# Tuning a minibinder against a bacterial globin

The target is a bacterial globin: MDEAKRLRLLEEFRNQLVNFLDELIDQFPMESDFVLIRMFIKDQVPVTDILGRFIRDLLPLQEIVAKRNQQFFLENTILYTGGNIKTDKVDHFKKLWQSDTLEDCDRKVIWDWMDLFMRIAGSYHTNFGQIAGWERNNEKIIF

The starting binder is: PPRFSRRRSGRPRSDYEKRRRAEEALRNGGSPFLTTPEDYYDYLFDRLYFLLGLDPADRARLRQ

Backbone model:
């Protein structure tokens, strides 16, 4: 019973991620990166790696997503000073989020998708804990 | 599930068309940043983060 629920949450997360990528491809059909990522997610990556990484990296941001605090993240670029960030890709995604090809209802759609992923990942984490091998890094952030 | 307004012409409409475009992109050199399986993992999560307006450093900081 509990194992069946665990497997359903894993598969739901992967399927909804693919559905989200399909929506992005429909909106940005010339962005070949979305079809590449889609193929990778469907065919090559274990769903436990996808969800484990989401729980480690994105689930802690749940309050910010719930508040739709877009402006906070668009303005906080100082944290890119670490040297490993691909800045041309960062600027490209900021342009996509701010572009005239997105209407206000489309930006709401992106936030609603993030709510959906947070709900699935949150349910998994509450019921089953973090996936083995994806536990939080215990290092403190130093400013 | 939430849906965008669907106004873009030329979009691939089927799983087959999307796979064909992905295969063409790989034959044309793929992304210069996506050369290993780990690069695809990193790129996926960076893309999701950036679609929310979040950067990787804020993500790490907020995990405290």
């Amino acid at each position: 019973m509990d194992e069946a629920k665990r497997l359903r949450l894993l598969e739901e997360f992967r399927n909804q991620l693919v559905n989200f990528l399909d929506e992005l491809i429909d909106q940005f059909p010339m962005e070949s990166d979305f079809v590449l990522i889609r193929m990778f997610i469907k065919d090559q990556v274990p769903v436990t790696d996808i969800l484990g990484r989401f729980i480690r990296d994105l689930l802690p941001l749940q309050e910010i997503v719930a508040k739709r605090n877009q402006q906070f993240f668009l303005e906080n670029t100082i944290l890119y000073t670490g040297g490993n960030i691909k800045t041309d890709k960062v600027d490209h995604f900021k342009k996509l989020w701010q572009s005239d090809t997105l209407e206000d209802c489309d930006r709401k759609v992106i936030w609603d998708w993030m709510d959906l992923f947070m709900r699935i990942a949150g349910s998994y984490h509450t019921n089953f804990g973090q996936i083995a091998g994806w536990e939080r890094n215990n290092e403190k952030i130093i400013f | 599930p939430p849906r965008f307004s669907r106004r873009r012409s030329g979009r691939p409409r089927s799983d087959y068309e999307k796979r064909r475009r992905a295969e063409e992109a790989l034959r044309n050199g793929g992304s210069p940043f996506l050369t290993t399986p780990e690069d695809y993992y990193d790129y996926l999560f960076d893309r999701l983060y950036f679609l929310l307006g979040l950067d990787p450093a804020d993500r790490a900081r907020l995990r405290q």

All structures and binding outcomes here are computed predictions, not measurements.

## Trial 1: G10L+A22F

The binder's loop residue Gly10 grazes target Pro29, while Ala22, in its first helix, rests against target Val35, Leu36 and Met39. With G10L+A22F in place, the binder is predicted to fall far short of the starting design. No reliable pose emerges, though phenylalanine may be too large for the space alanine fills.

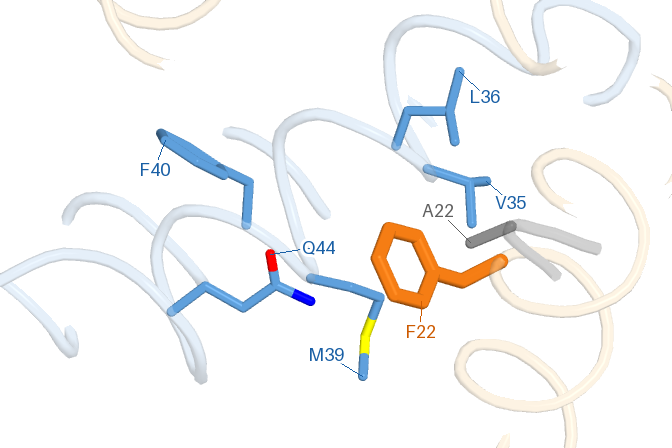
A22F near target Val35, Leu36 and Met39, with the old side chain gray, the new one orange and target residues blue. Here and below, any dashes link polar atoms that lie close in one sampled model; only those that persist from model to model count as bonds in the text.

## Trial 2: Y43D+R63E

Tyr43, in the binder's second helix, hydrogen-bonds to target Asp33 and touches Ile37 and Lys89. Third-helix Arg63 pairs with target Asp57 near Arg56. Introducing Y43D+R63E is expected to lower binding. The new arrangement is uncertain, but both mutations could put negative charge beside a target aspartate.

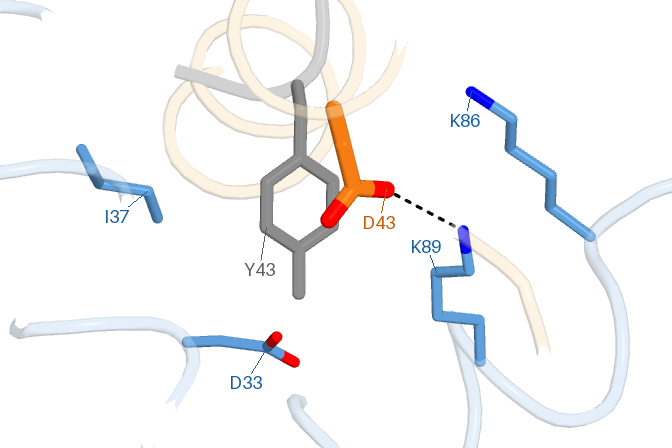
Y43D beside target Asp33, Ile37 and Lys89.

## Trial 3: L26Y+L51F

The binder's first-helix Leu26 leans on target Leu36, and second-helix Leu51 brushes target Phe20, Trp97 and Ile110. The L26Y+L51F variant is predicted to be less able to bind. Without a dependable structure, the loss cannot be traced to either ring.

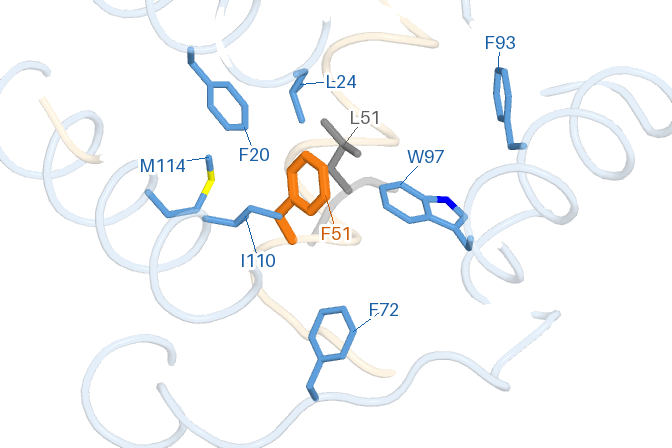
L51F among target Phe20, Trp97 and Ile110.

## Trial 4: A25E+F33I

Ala25, in the binder's first helix, touches target Leu36, and loop residue Phe33 lies against target Lys89. For A25E+F33I, the modelled interface binds far worse. Its geometry is unresolved, although pressing a charged glutamate against leucine would plausibly be costly.

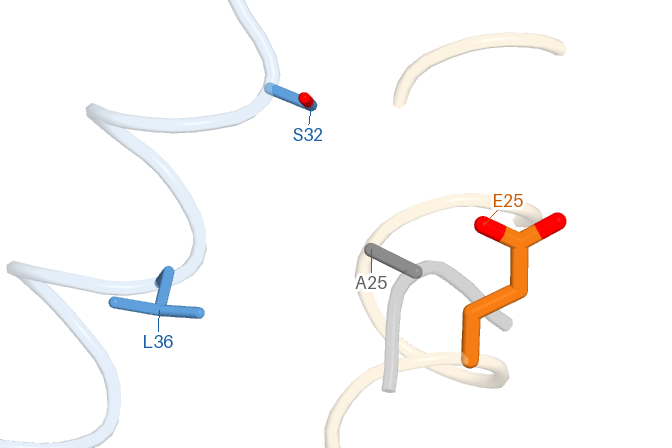
A25E beside target Ser32 and Leu36.

## Trial 5: L26F+F33Y

Binder Leu26, on target Leu36, becomes aromatic, while binder Phe33, on target Lys89, gains a hydroxyl. With both in place, the binder is predicted to underperform the starting design. There is no trustworthy pose. Two setbacks with rings at position 26 suggest leucine fits better, but neither ring is tested alone.

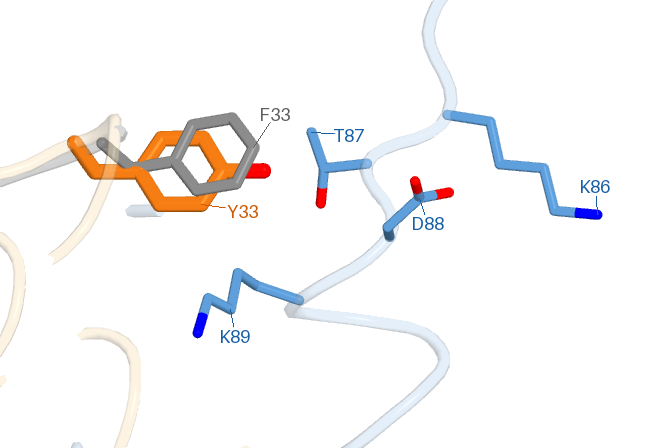
F33Y near target Asp88 and Lys89.

## Trial 6: K18H+R63Y

The binder's first-helix Lys18 forms a salt bridge with target Asp22 and touches Ile25, Val35 and Arg38. Binder Arg63 bridges to target Asp57 beside Arg56. Introducing K18H+R63Y is expected to leave binding about the same, so the starting design stays. In a shifted pose, His18 touches target Ile25 and Arg38, and Tyr63 skims target Pro60. Relief from nearby positive charges may offset the lost bridges.

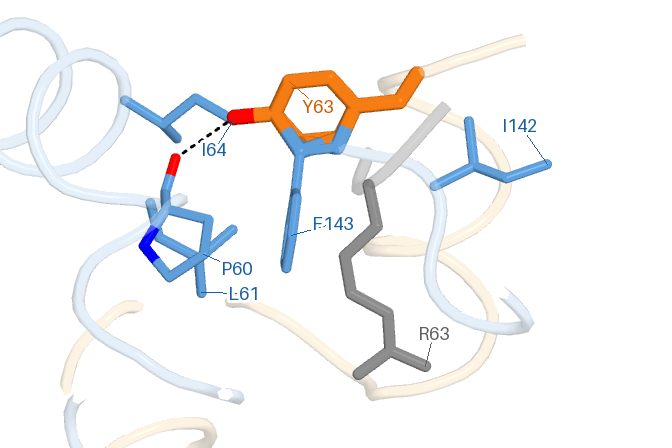
R63Y near target Pro60 and Leu61, with the old binder overlaid on the new pose.

## Trial 7: F4Y+D42Q

The binder's loop residue Phe4 nestles among target Glu23, Leu24, Gln27, Asp106, Val109 and Ile110. Second-helix Asp42 pairs with target Arg53. The F4Y+D42Q variant is predicted to be far less able to bind. No clear pose results; burying a hydroxyl and losing a salt bridge are both possible causes.

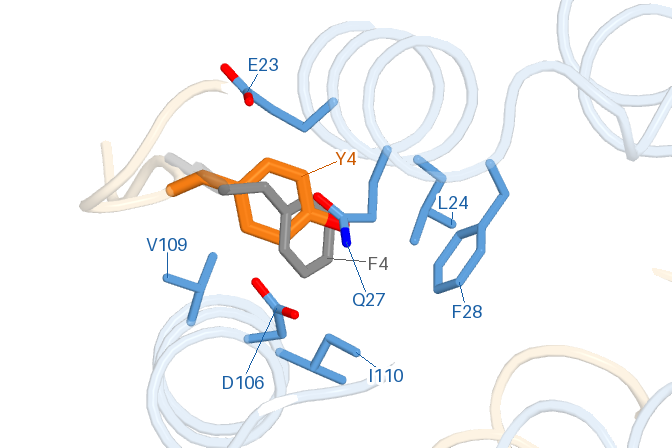
F4Y among target Leu24, Gln27, Val109 and Ile110.

## Trial 8: L34I+Y40A

The binder's loop residue Leu34 has no stable target contact, while second-helix Tyr40 lies on target Leu36 and Phe40. For L34I+Y40A, the modelled interface binds better, making this the best design so far. The binder shifts, with Ile34 meeting target Asp33, Leu36, Ile37 and Phe40, and Ala40 touching the last two. Removing the ring may let isoleucine settle on this largely hydrophobic patch, though the two contributions are not separated.

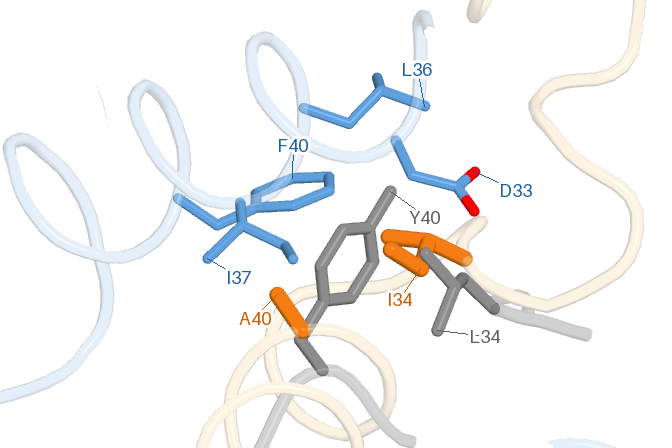
L34I+Y40A against target Asp33, Leu36, Ile37 and Phe40, with the old binder overlaid on the new pose.

## Trial 9: R11Q+R47E

The binder's loop residue Arg11 touches target Asp26, and second-helix Arg47 touches target Phe93. With R11Q+R47E in place, the binder is predicted to outbind the best design so far by a wide margin, and both mutations carry forward. Gln11 makes no lasting contact, while Glu47 keeps target Phe93 and hydrogen-bonds to Trp97. Binder Tyr43 also gains a hydrogen bond to target His92. Glutamate can accept a bond from tryptophan's ring NH, which may explain part of the gain.

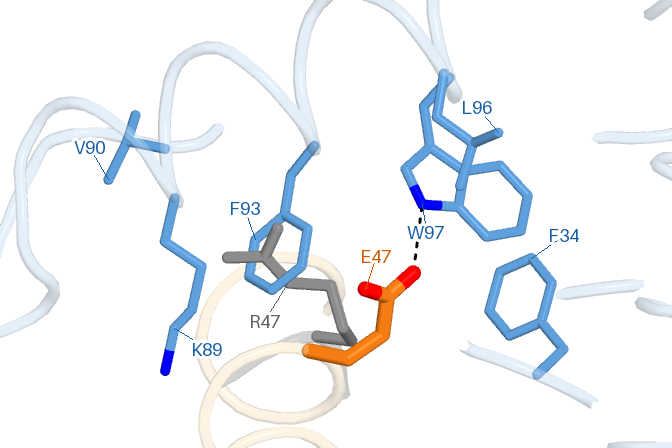
R47E near target Phe34, Phe93 and Trp97.

## Trial 10: A22V+F45E

Binder Ala22 sits against target Val35, Leu36 and Met39, and second-helix Phe45 against target Ile50, Arg53, Phe54 and Leu58. Introducing A22V+F45E is expected to lower binding sharply. Val22 retains only target Val35, and Glu45 pairs with target Arg53 but approaches negatively charged Asp57. The new salt bridge probably cannot repay the lost hydrophobic packing.

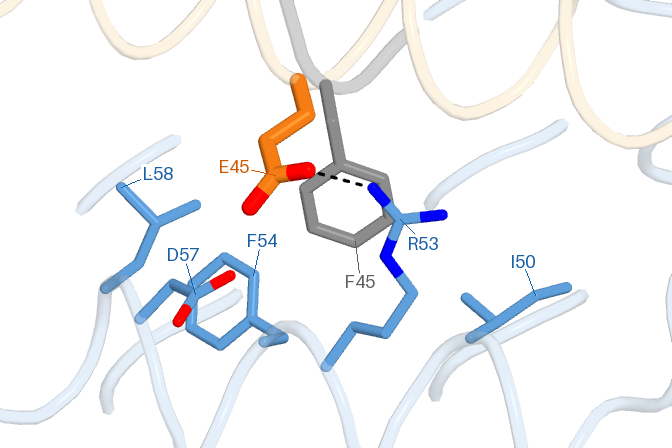
F45E among target Ile50, Arg53, Phe54, Asp57 and Leu58.

## Trial 11: I34M+P37Q

Binder Ile34 covers target Asp33, Leu36, Ile37 and Phe40, and second-helix Pro37 touches target Phe40 and Gln44. The I34M+P37Q variant is predicted to bind less well. Gln37 adds target Val45, but binder Met34 and Leu26 both lack contact with target Phe40. Poorer coverage of that ring, or losing proline's rigidity, could be responsible.

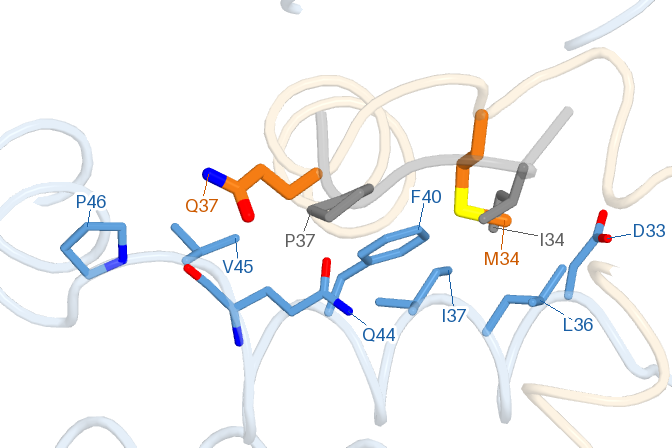
I34M+P37Q near target Ile37, Phe40, Gln44 and Val45.

## Trial 12: K18Y+A40Y

Binder Lys18 contacts target Asp22, Ile25 and Arg38, while binder Ala40 contacts target Ile37 and Phe40. For K18Y+A40Y, the modelled interface binds about as well, and neither mutation is kept. Tyr18 retains its neighbors without the salt bridge, and Tyr40 adds target Leu36. This suggests alanine at position 40 is not essential to the earlier gain.

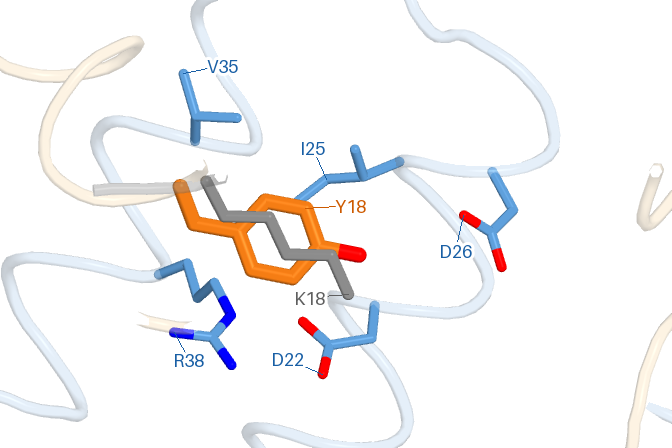
K18Y beside target Asp22, Ile25 and Arg38.

## Trial 13: Y49I+L52H

In the binder's second helix, Tyr49 hydrogen-bonds to target Arg53 and Asp57, and Leu52 touches target Leu58, Trp111 and Met114. With Y49I+L52H in place, the binder is predicted to underperform the best design so far. The pose moves: Ile49 meets target Phe54, Leu58 and Met114, while His52 scarcely reaches target Trp111. Losing tyrosine's hydrogen bonds or putting a polar ring in greasy surroundings may explain the decline.

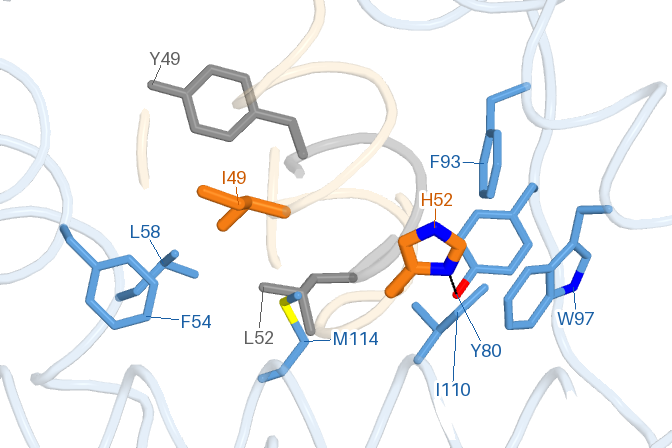
Y49I+L52H with target Phe54, Leu58 and Met114.

## Trial 14: E23W+R63E

The binder's first-helix Glu23 grazes target Met39, and its Arg63 here only brushes target Ile141. Introducing E23W+R63E is expected to leave binding essentially unchanged, and the pair is set aside. Trp23 rests on target Met39, while Glu63 has no consistent partner. Both positions may be peripheral in this pose.

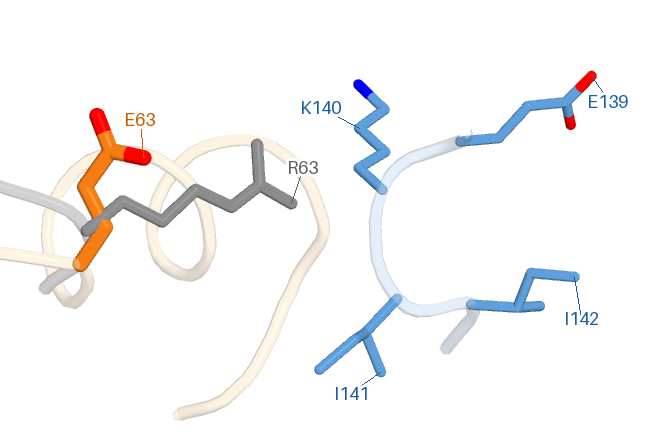
R63E near target Lys140 and Ile141.

## Trial 15: R6K+L48V

The binder's loop residue Arg6 skims target Gln27, Thr101, Glu103 and Asp106. Second-helix Leu48 touches target Phe54, Leu58 and Met114. The R6K+L48V variant is predicted to be about as able to bind, and is not adopted. Lys6 meets target Glu103, and Val48 keeps only target Met114, so a shorter hydrophobic side chain seems tolerable.

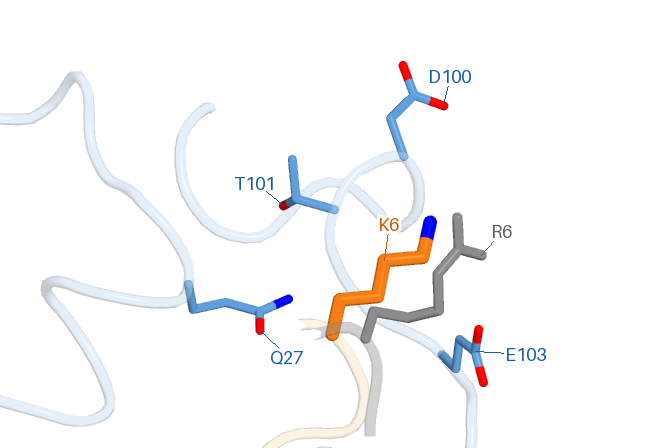
R6K near target Gln27, Thr101 and Glu103.

## Trial 16: Q11R+G30A

In the binder's loops, Gln11 has no regular partner and Gly30 lightly touches target Leu36. For Q11R+G30A, the modelled interface binds better, and this becomes the best design so far. The restored Arg11 stays unengaged and Ala30 only grazes target Ser32, so their contacts do not explain the gain. Elsewhere, binder Glu47 reaches target Phe34 and binder Leu52 reaches target Leu61.

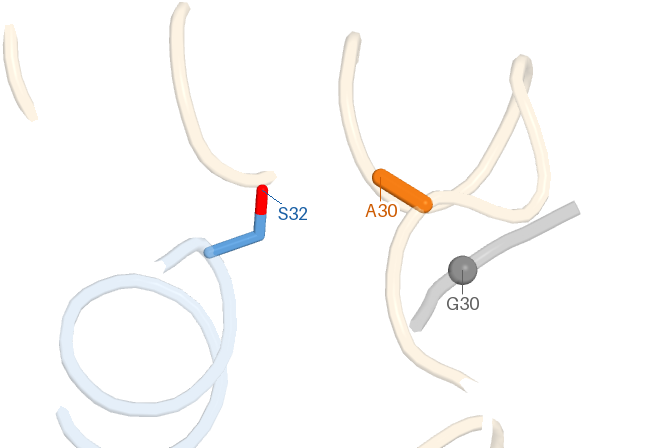
G30A beside target Ser32, with the old binder overlaid on the new pose.

## Trial 17: P2M+L51W

The binder's loop residue Pro2 lies on target Asp112 and Trp113, and its Leu51 on target Phe73, Trp97 and Ile110. With P2M+L51W in place, the binder is predicted to roughly match the best design so far, which stays. Met2 adds target Leu116, and Trp51 trades target Phe73 for Phe20, Leu24 and Met114. Binder Arg3 and Phe4 lose polar bonds to target Glu23, perhaps cancelling the extra packing.

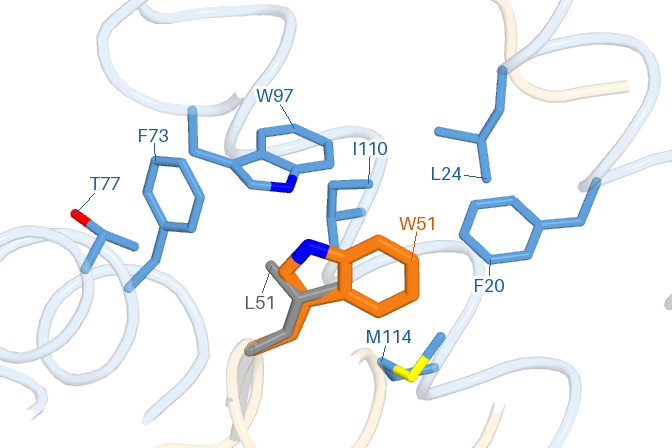
L51W among target Phe20, Leu24, Trp97 and Met114.

## Trial 18: L52A+A57G

Binder Leu52 touches target Leu61 and Trp111, and third-helix Ala57 brushes target Asn84. Introducing L52A+A57G is expected to leave binding much as it is, and neither mutation is retained. Ala52 only skims target Leu58, Val65 and Met114, and Gly57 has no stable contact. Leucine's bulk therefore seems dispensable here.

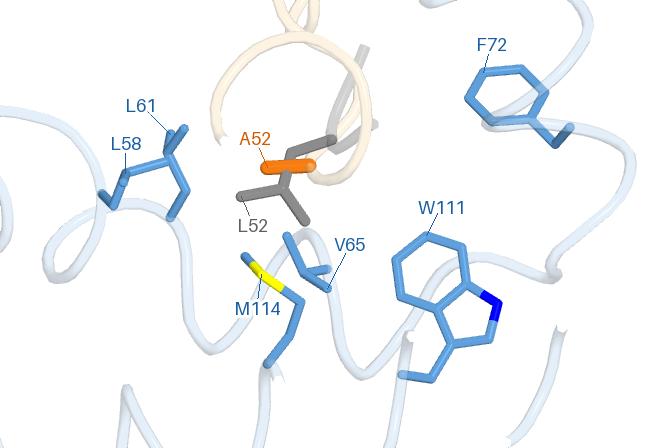
L52A near target Leu58, Leu61 and Trp111.

## The final design

The best design overall comes from trial 16 and carries G30A+L34I+Y40A+R47E. It is predicted to bind far better than the start, with a confidently modelled interface.

Its sequence is: PPRFSRRRSGRPRSDYEKRRRAEEALRNGASPFITTPEDAYDYLFDELYFLLGLDPADRARLRQ

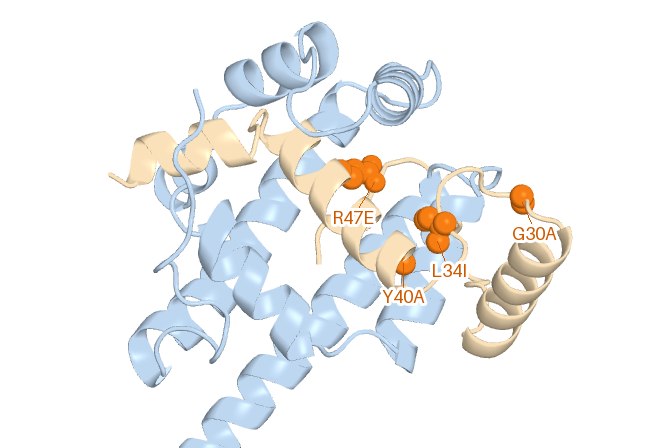
The final complex, with the target pale blue, the binder pale orange and side chains that differ from the start as orange spheres.

## What this target wants from a binder

The predictions favor close hydrophobic packing supported by specific polar bonds, although paired mutations leave individual roles inferred. Binder Phe4 fits against target Leu24, Val109 and Ile110, and binder Phe45 against target Ile50, Phe54 and Leu58. The target helix from Val35 to Phe40 suits alanine at binder positions 22 and 25, branched aliphatic side chains at 26 and 34, and proline at 37.

Among polar contacts, the models favor binder Glu47 with target Trp97, binder Asp42 with target Arg53, binder Tyr43 with target Asp33 and His92, and binder Tyr49 with target Arg53 and Asp57. Binder positions 18, 40, 48 and 63 appear more forgiving.

The predictions argue against acidic side chains at binder positions 25, 43 and 45, extra bulk at 22, aromatic rings at 26 and possibly a hydroxyl on Phe4.